Designing a minibinder for a Streptomyces helicase associated domain-containing protein

How can a small helical protein cover a surface where oily side chains lie among charged ones? It has to shield the former from water while leaving the latter either solvated or paired. That is the problem posed by this site on a helicase associated domain-containing protein from Streptomyces.

Target sequence, possibly a single domain of the protein: MDAQPDRRTQDDKWMLNLTAAHRSHAGEGHLRVPRKHTELVPVCKAGRGATGVELEEGGVPAALGMWIANIRRRADKLTSQRRADLDALGMRW

Starting binder sequence: SSLSAAEQRAVNKSLVGIATYYLAREKGKSYRKSKKDKKATKEEMKEKRRLGREYARAIKEGKSKKEVNKIFDQMYIIAYKIAMRELAAAQ

Backbone model:
Amino acid sequence: MDAQPDRRTQDDKWMLNLTAAHRSHAGEGHLRVPRKHTELVPVCKAGRGATGVELEEGGVPAALGMWIANIRRRADKLTSQRRADLDALGMRW
Amino acid sequence: SSLSAAEQRAVNKSLVGIATYYLAREKGKSYRKSKKDKKATKEEMKEKRRLGREYARAIKEGKSKKEVNKIFDQMYIIAYKIAMRELAAAQ
């Protein structure tokens, strides 16, 4: 008995993996990663003071290679903004 | 490999958007913006651009992934600070 996915869960997955794509791109200069590639995503937290920001130690693993493959398969479902975000990273469709 | 200026701007814009999303998702956390915080935002925008140039240079010079990731993490911190101020201003 499967419930339909929550829209917030889908948006969380998009943002996690988009952050992973940015980080992988920063290290490699491209988004050509193996299907099994995972990327650690940094997590920000509030630091000291109202404007302080820190990174938490460690990160959250994202299955970036599989995510890219899925996005290619469903490219016609992307909003124009989401398509543009990936185009800026040199996404190959 | 290298990044064009347009690509650098796109990365920074995307990081601000990502940070804004995560801040909006942190239910129950309030961030109130002061006049001092607005003025510091202009300085943070300058730092964001400086880091973008360092990022592009590190990639062009073939720096290691660890070195490039250090710059990326600082770009993400600045994006998060900017998003905090803009979200507070919208309240």

The binder has three helices. Helix 1 lies along the target's Asp12, Met15, Thr19 and His22, while helix 3 crosses the target's Arg23 and reaches a nonpolar patch formed by Pro42, Cys44, Val53 and Leu55. Nothing here is measured: all structures and outcomes come from a model that predicts protein structure. Mutations are always in the binder, and each mutant is made from and compared with the running best, initially the starting design.

Mutant 1. What does K81M, in helix 3, do? Prediction: computed binding stays about the same. The binder's Lys81 already rests against the target's Val53, and methionine keeps that contact while adding Thr51. The hydrocarbon stem of lysine may already do much of what methionine can. Elsewhere, gains are mixed with losses, including the hydrogen bond from binder Tyr22 to the backbone of target Leu16. The mutation is not kept.

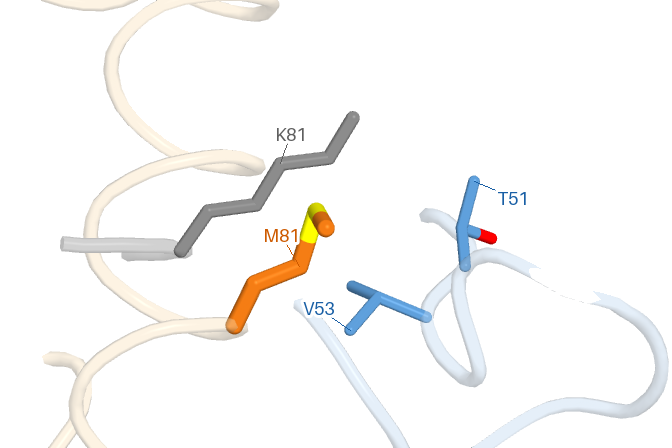
K81M beside target Thr51 and Val53, with the old side chain in gray, the new one in orange and target residues in blue. Dashes in these pictures mark polar contacts in a single prediction; some don't hold up in repeat predictions, and the text doesn't count them.

Mutant 2. What happens with D37L in helix 2? Prediction: there is little change in computed binding. Neither aspartate nor leucine holds a lasting contact with the target from here. A greasy side chain generally needs a surface to bury itself against, and this one apparently finds none. The starting design stays.

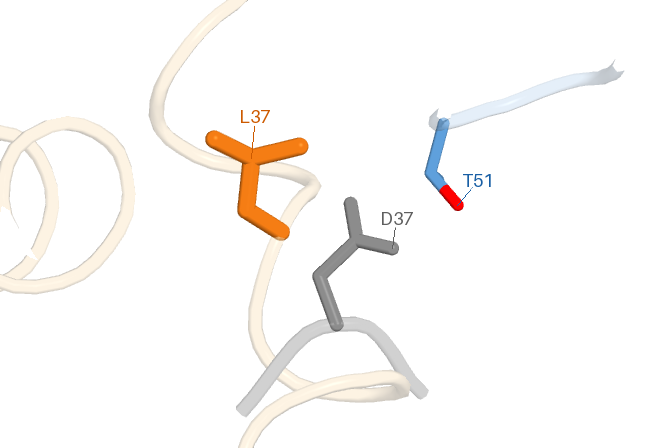
D37L and target Thr51, with the old binder laid onto the new pose.

Mutant 3. How do the loop mutations K27Q and Y31N fare with D73Y in helix 3? Prediction: computed binding goes down. The mutant cannot be placed reliably on the target, so only the old contacts offer clues. Neither loop position had a steady partner, but binder Asp73 formed a salt bridge with target Arg23. A bulky, neutral tyrosine cannot replace that charge pairing, which is a plausible cause, though D73Y is not tested alone. All three are dropped.

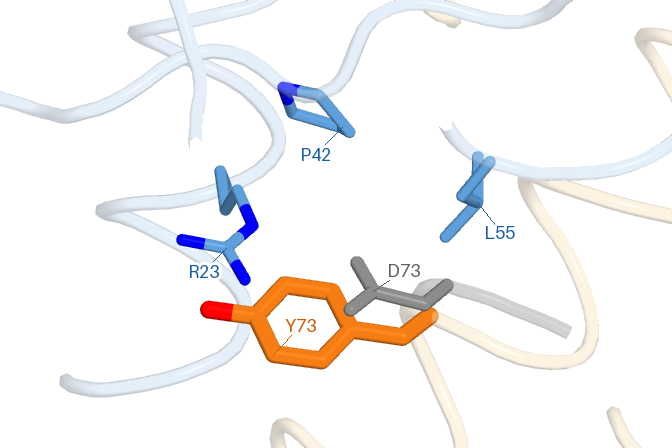
D73Y laid onto the earlier design's pose, with target Arg23, Pro42 and Leu55.

Mutant 4. What comes of combining L3G near the N terminus, D37E in helix 2 and Y76L in helix 3? Prediction: computed binding holds roughly level. Glycine gives up the contact of binder Leu3 with target His25, and the new glutamate only grazes target Thr51 and Gly52. Leucine at 76 still meets target Pro42 but, unlike tyrosine, misses Cys44. A smaller nonpolar residue therefore seems tolerable there, at least in this combination. Nothing is carried forward.

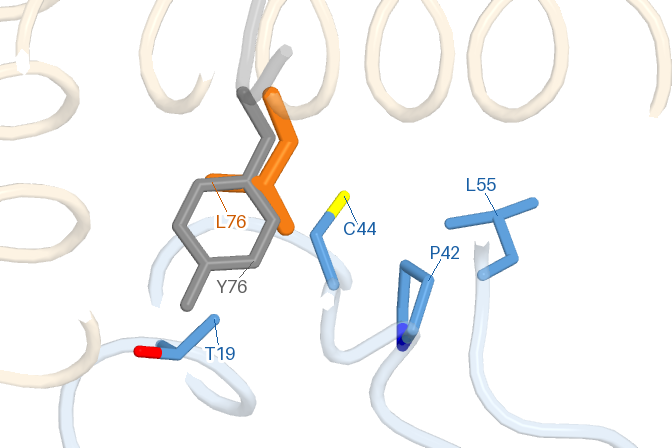
Y76L among target Thr19, Pro42, Cys44 and Leu55.

Mutant 5. Does Y80F, which removes a hydroxyl from helix 3, make a difference? Prediction: computed binding is essentially unchanged. Phenylalanine lies against the target's Cys44 and Val53 just as tyrosine does, suggesting that the ring supplies the contact with these nonpolar neighbours and the hydroxyl adds little. The running best retains Tyr80.

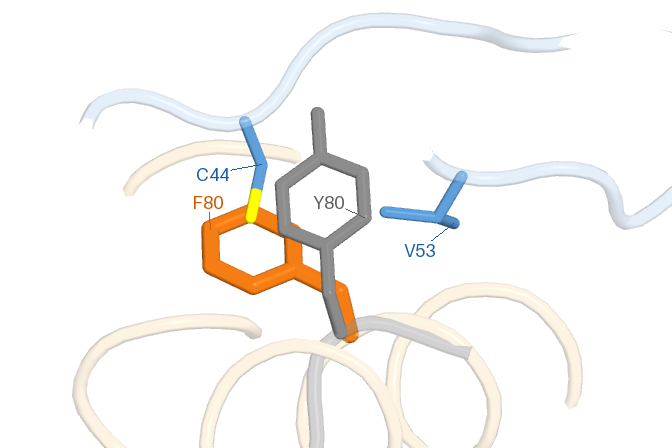
Y80F next to target Cys44 and Val53.

Mutant 6. What follows from A10L and R25S in helix 1, together with Y76K? Prediction: computed binding goes down sharply. No dependable arrangement of the complex emerges. Binder Ala10 only brushed the target, but Arg25 formed a salt bridge with target Asp12, and Tyr76 covered target Pro42 and Cys44. Serine removes a charge pair, and lysine brings a charge to a nonpolar patch where leucine seemed acceptable. Either could be costly, and a part for A10L cannot be excluded. The mutant is discarded.

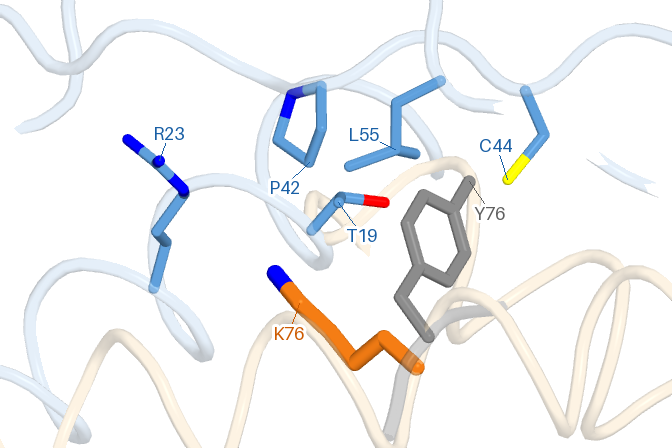
Y76K superimposed on the earlier design's pose, with target Thr19, Arg23, Pro42, Cys44 and Leu55.

Mutant 7. What about E7S and Y21L in helix 1, with K65L in helix 3? Prediction: computed binding falls. The binder's position becomes too uncertain for new contacts to be read. Its Glu7 hardly reached the target, whereas its Tyr21 hydrogen-bonded to target Asp12 and its Lys65 paired with target Glu39. Leucine side chains can do neither job, so the combined loss of polar partners may explain the drop. The starting design remains the running best.

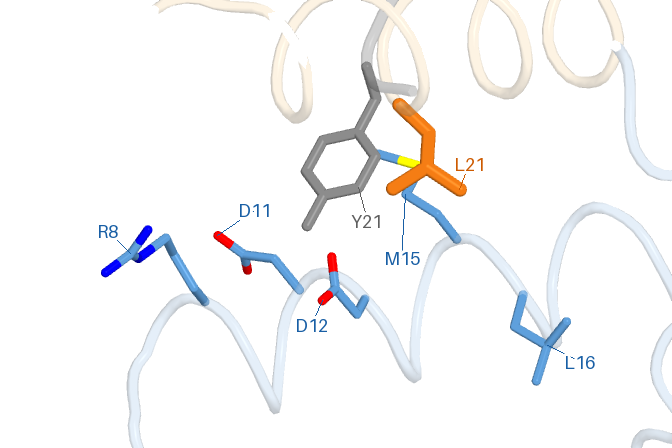
Y21L laid onto the earlier design's pose, near target Arg8, Asp11, Asp12, Met15 and Leu16.

Mutant 8. How does the design respond to Y21K, Y55H and M84Y, one in each helix? Prediction: computed binding hardly moves. Lysine at 21 keeps contact with target Met15 but loses the hydrogen bonds to Asp12, so those bonds appear dispensable in this setting. Histidine at 55 meets target Ala26 as tyrosine did. The new ring at 84 trades target Thr51 for Ala46, Gly49 and Ala50, and binder Lys65 gains a salt bridge with target Glu28. Gains and losses may cancel, and none of the mutations is adopted.

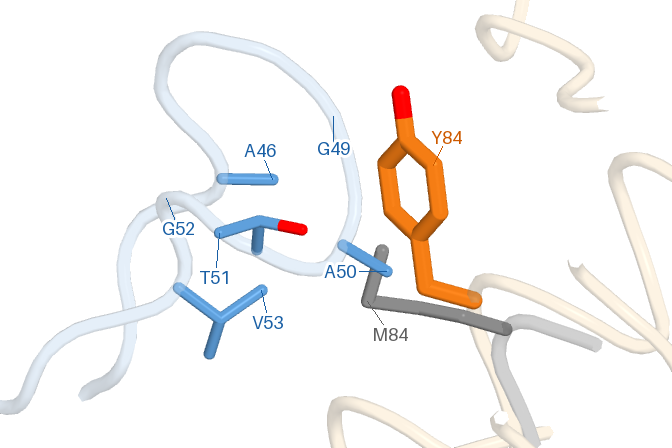
M84Y with target Ala46 and the stretch from Gly49 to Val53.

Mutant 9. What is the effect of Y21H, Y31E and M84E together? Prediction: computed binding remains about where it was. Histidine, also a ring that can form hydrogen bonds, reproduces tyrosine's contacts with target Asp11, Asp12 and Met15. Binder position 31 still has no steady partner. Glutamate at 84 loses target Thr51 and only skims Val53, hinting that the methionine contributes little. The running best is unchanged.

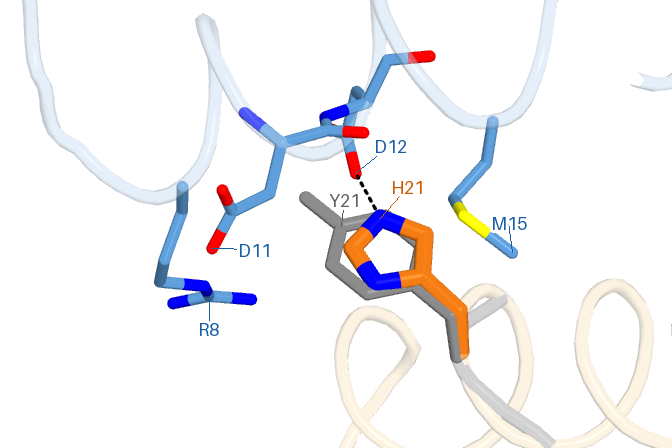
Y21H beside target Arg8, Asp11, Asp12 and Met15.

Mutant 10. What does the loop mutation Y31F do by itself? Prediction: no real shift in computed binding appears. Neither ring engages the target in a sustained way, so the hydroxyl presumably has no interface role to lose. Binder Arg25 parts from the like-charged target Arg8, without evident benefit. This mutation is also left behind.

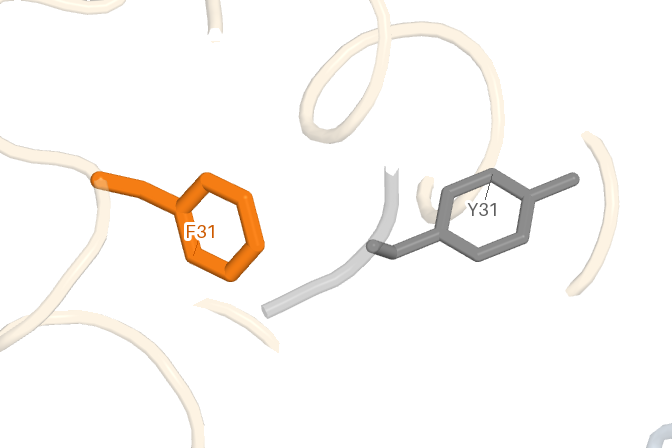
Y31F with the old binder laid onto the new pose and no target residue near enough to draw.

Mutant 11. Where do I18F and Y22Q in helix 1, plus I77V in helix 3, lead? Prediction: computed binding goes up by a large margin. Isoleucine at 18 touched target Leu18 and Thr19, while phenylalanine spans target Met15, Leu16, Thr19 and Val41. Glutamine at 22 leaves tyrosine's partners, target Met15 and Leu16, to lie against Val43 and hydrogen-bond to the backbone of Cys44. Valine at 77 keeps target Leu55 and exchanges Val53 for Cys44. Nearby, binder Asp73 and Tyr76 pick up target Pro42 and Val43, respectively. The broad ring at 18 plausibly buries more nonpolar surface, and the smaller residues may let the helices settle, but their separate shares are unknown. This mutant becomes the running best.

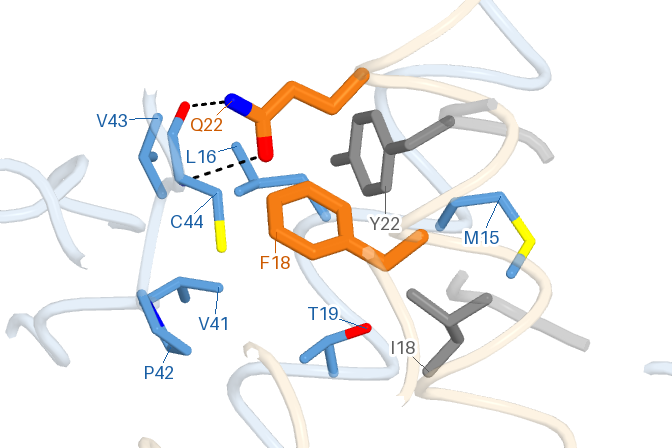
I18F and Y22Q with target Met15, Leu16, Thr19 and Val41 through Cys44.

Mutant 12. What if N69Q lengthens an amide side chain in helix 3? Prediction: computed binding goes down. Asparagine rested against target Arg23, and glutamine keeps that contact while adding hydrogen bonds to the Arg23 backbone and to target Glu39. Binder Lys65, however, loses its salt bridge with that same glutamate. The new bonds may not repay the displaced charge pair in this design, so Asn69 stays in the running best.

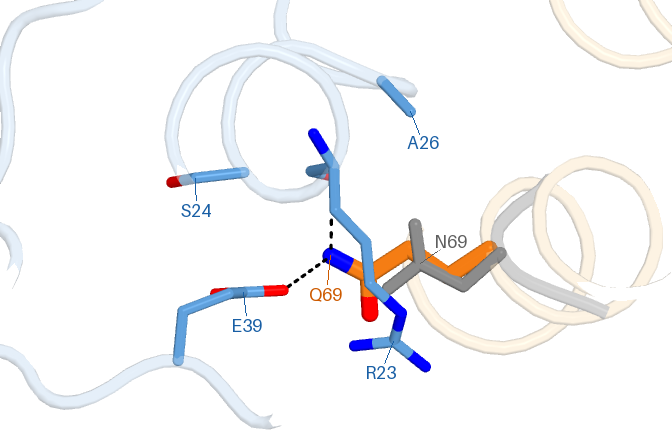
N69Q near target Arg23, Ser24, Ala26 and Glu39.

Mutant 13. What if S14T adds a methyl group in helix 1? Prediction: computed binding rises. In the running best, serine hydrogen-bonds to target Thr19 and touches His22. Threonine fits against target Leu18, Thr19 and His22, and its hydrogen bond goes to His22. The methyl probably fills a little space along the target helix while the hydroxyl still has a polar partner. This single mutation earns the gain and is carried forward.

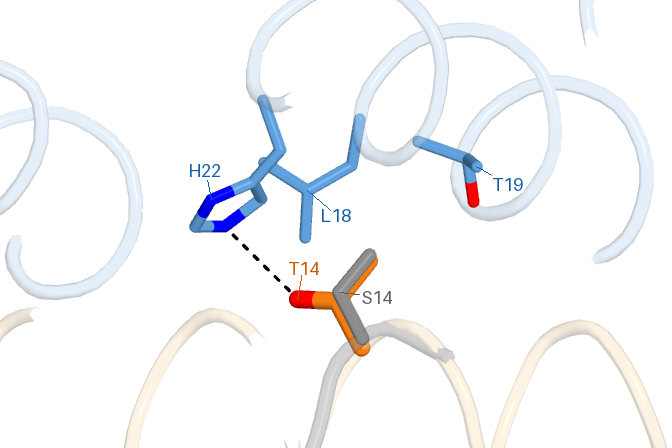
S14T alongside target Leu18, Thr19 and His22.

Mutant 14. How does K42P in helix 2 fare alongside N69Q and Y76F? Prediction: the combination sends computed binding down. The binder shifts on the target. Its Gln69 again bonds to target Arg23 and Glu39, while phenylalanine at 76 keeps target Pro42 but swaps Val43 and Cys44 for Thr19 and Val41. Binder Thr14 loses its packing against target Leu18 and Thr19. Binder position 42 has no steady contact before or after, yet proline lacks the backbone NH that helices rely on and could disturb the fold. The causes cannot be separated, and none of the three is kept.

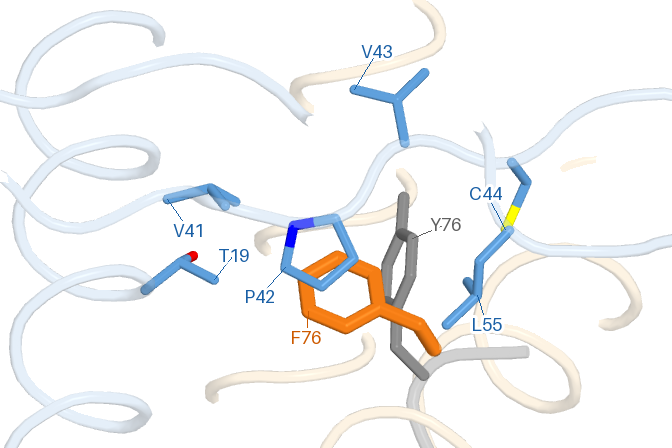
Y76F with target Thr19, Val41 through Cys44, and Leu55.

Mutant 15. And if K42P and Y76F come with K70R in helix 3? Prediction: computed binding is again lower than that of the running best. Binder positions 42 and 70 make no lasting target contact with either the old or the new residues, but the binder docks differently. Its Phe76 meets target Pro42, Cys44 and Leu55 and loses Val43. Suspicion falls on the mutations shared with mutant 14, although a distorted helix and a missing hydroxyl cannot be told apart as causes. The running best stands.

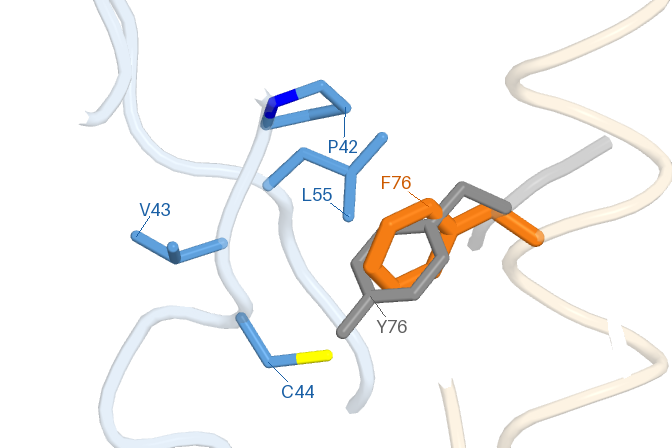
Y76F with target Pro42, Val43, Cys44 and Leu55.

Mutant 16. What do N69Q, K81L and M84A, all in helix 3, do together? Prediction: computed binding goes up. Glutamine makes the same hydrogen bonds as before and also touches target Gly27. Leucine at 81 covers target Thr51 as well as Val53, while alanine at 84 gives up methionine's contact with Val53. Leucine may suit this largely nonpolar edge once its bulky neighbour is trimmed. Still, N69Q alone lowered computed binding in an earlier design, and K81M reached the same residues as leucine without a gain, so the contacts do not fully explain the result. All three mutations are kept as a set.

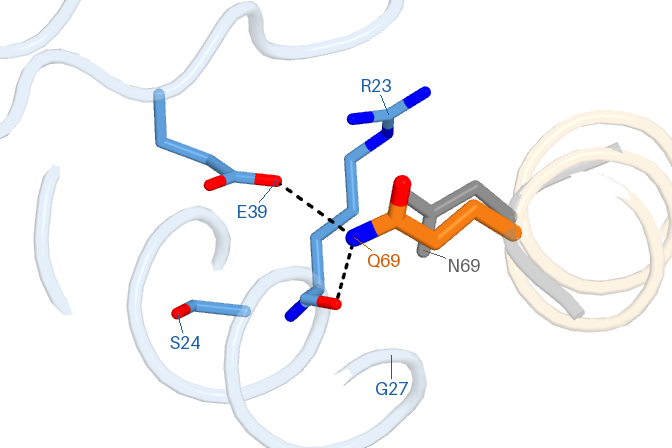
N69Q with target Arg23, Ser24, Gly27 and Glu39.

The best design overall is mutant 16, which carries S14T, I18F, Y22Q, N69Q, I77V, K81L and M84A. Its computed binding is far above that of the start, and its interface is predicted with confidence.

Final sequence: SSLSAAEQRAVNKTLVGFATYQLAREKGKSYRKSKKDKKATKEEMKEKRRLGREYARAIKEGKSKKEVQKIFDQMYVIAYLIAARELAAAQ

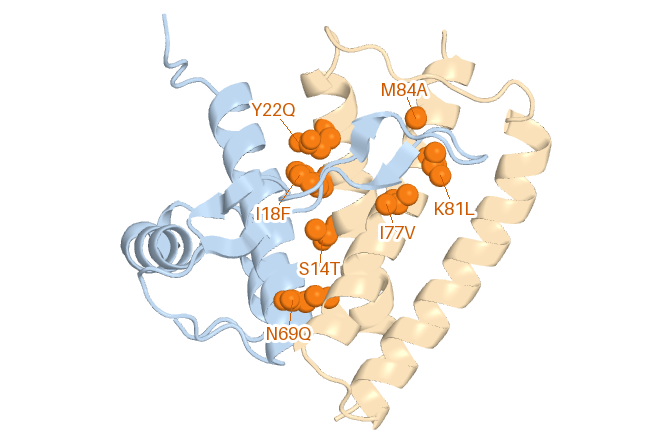
The whole final complex, with the target in pale blue, the binder in pale orange and side chains that differ from the start as orange spheres.

What does this target want from a binder? On helix 1, the predictions favor threonine at 14, which both packs and hydrogen-bonds at target His22. They also favor phenylalanine at 18, spread across target Met15, Leu16, Thr19 and Val41, in the company of binder Gln22 and Val77. Position 21 stays beside target Met15 and seems to accept several polar side chains.

On helix 3, the favored design sets Phe72 against target Thr19, His22 and Arg23, and meets the target's charges with polar partners: binder Asp73 for Arg23, Lys65 for Glu28 and Gln69 for Glu39. That glutamine appears in a gain only alongside binder Leu81 and Ala84. Aromatic rings at 76 and 80, with aliphatic side chains at 77 and 81, cover the target's nonpolar patch.

The predictions argue against combinations that strip away salt bridges, put a charge at 76, or pair a proline in helix 2 with Y76F, although none of these changes is tested alone. They show little to gain from making a side chain greasier where it has no target surface to cover.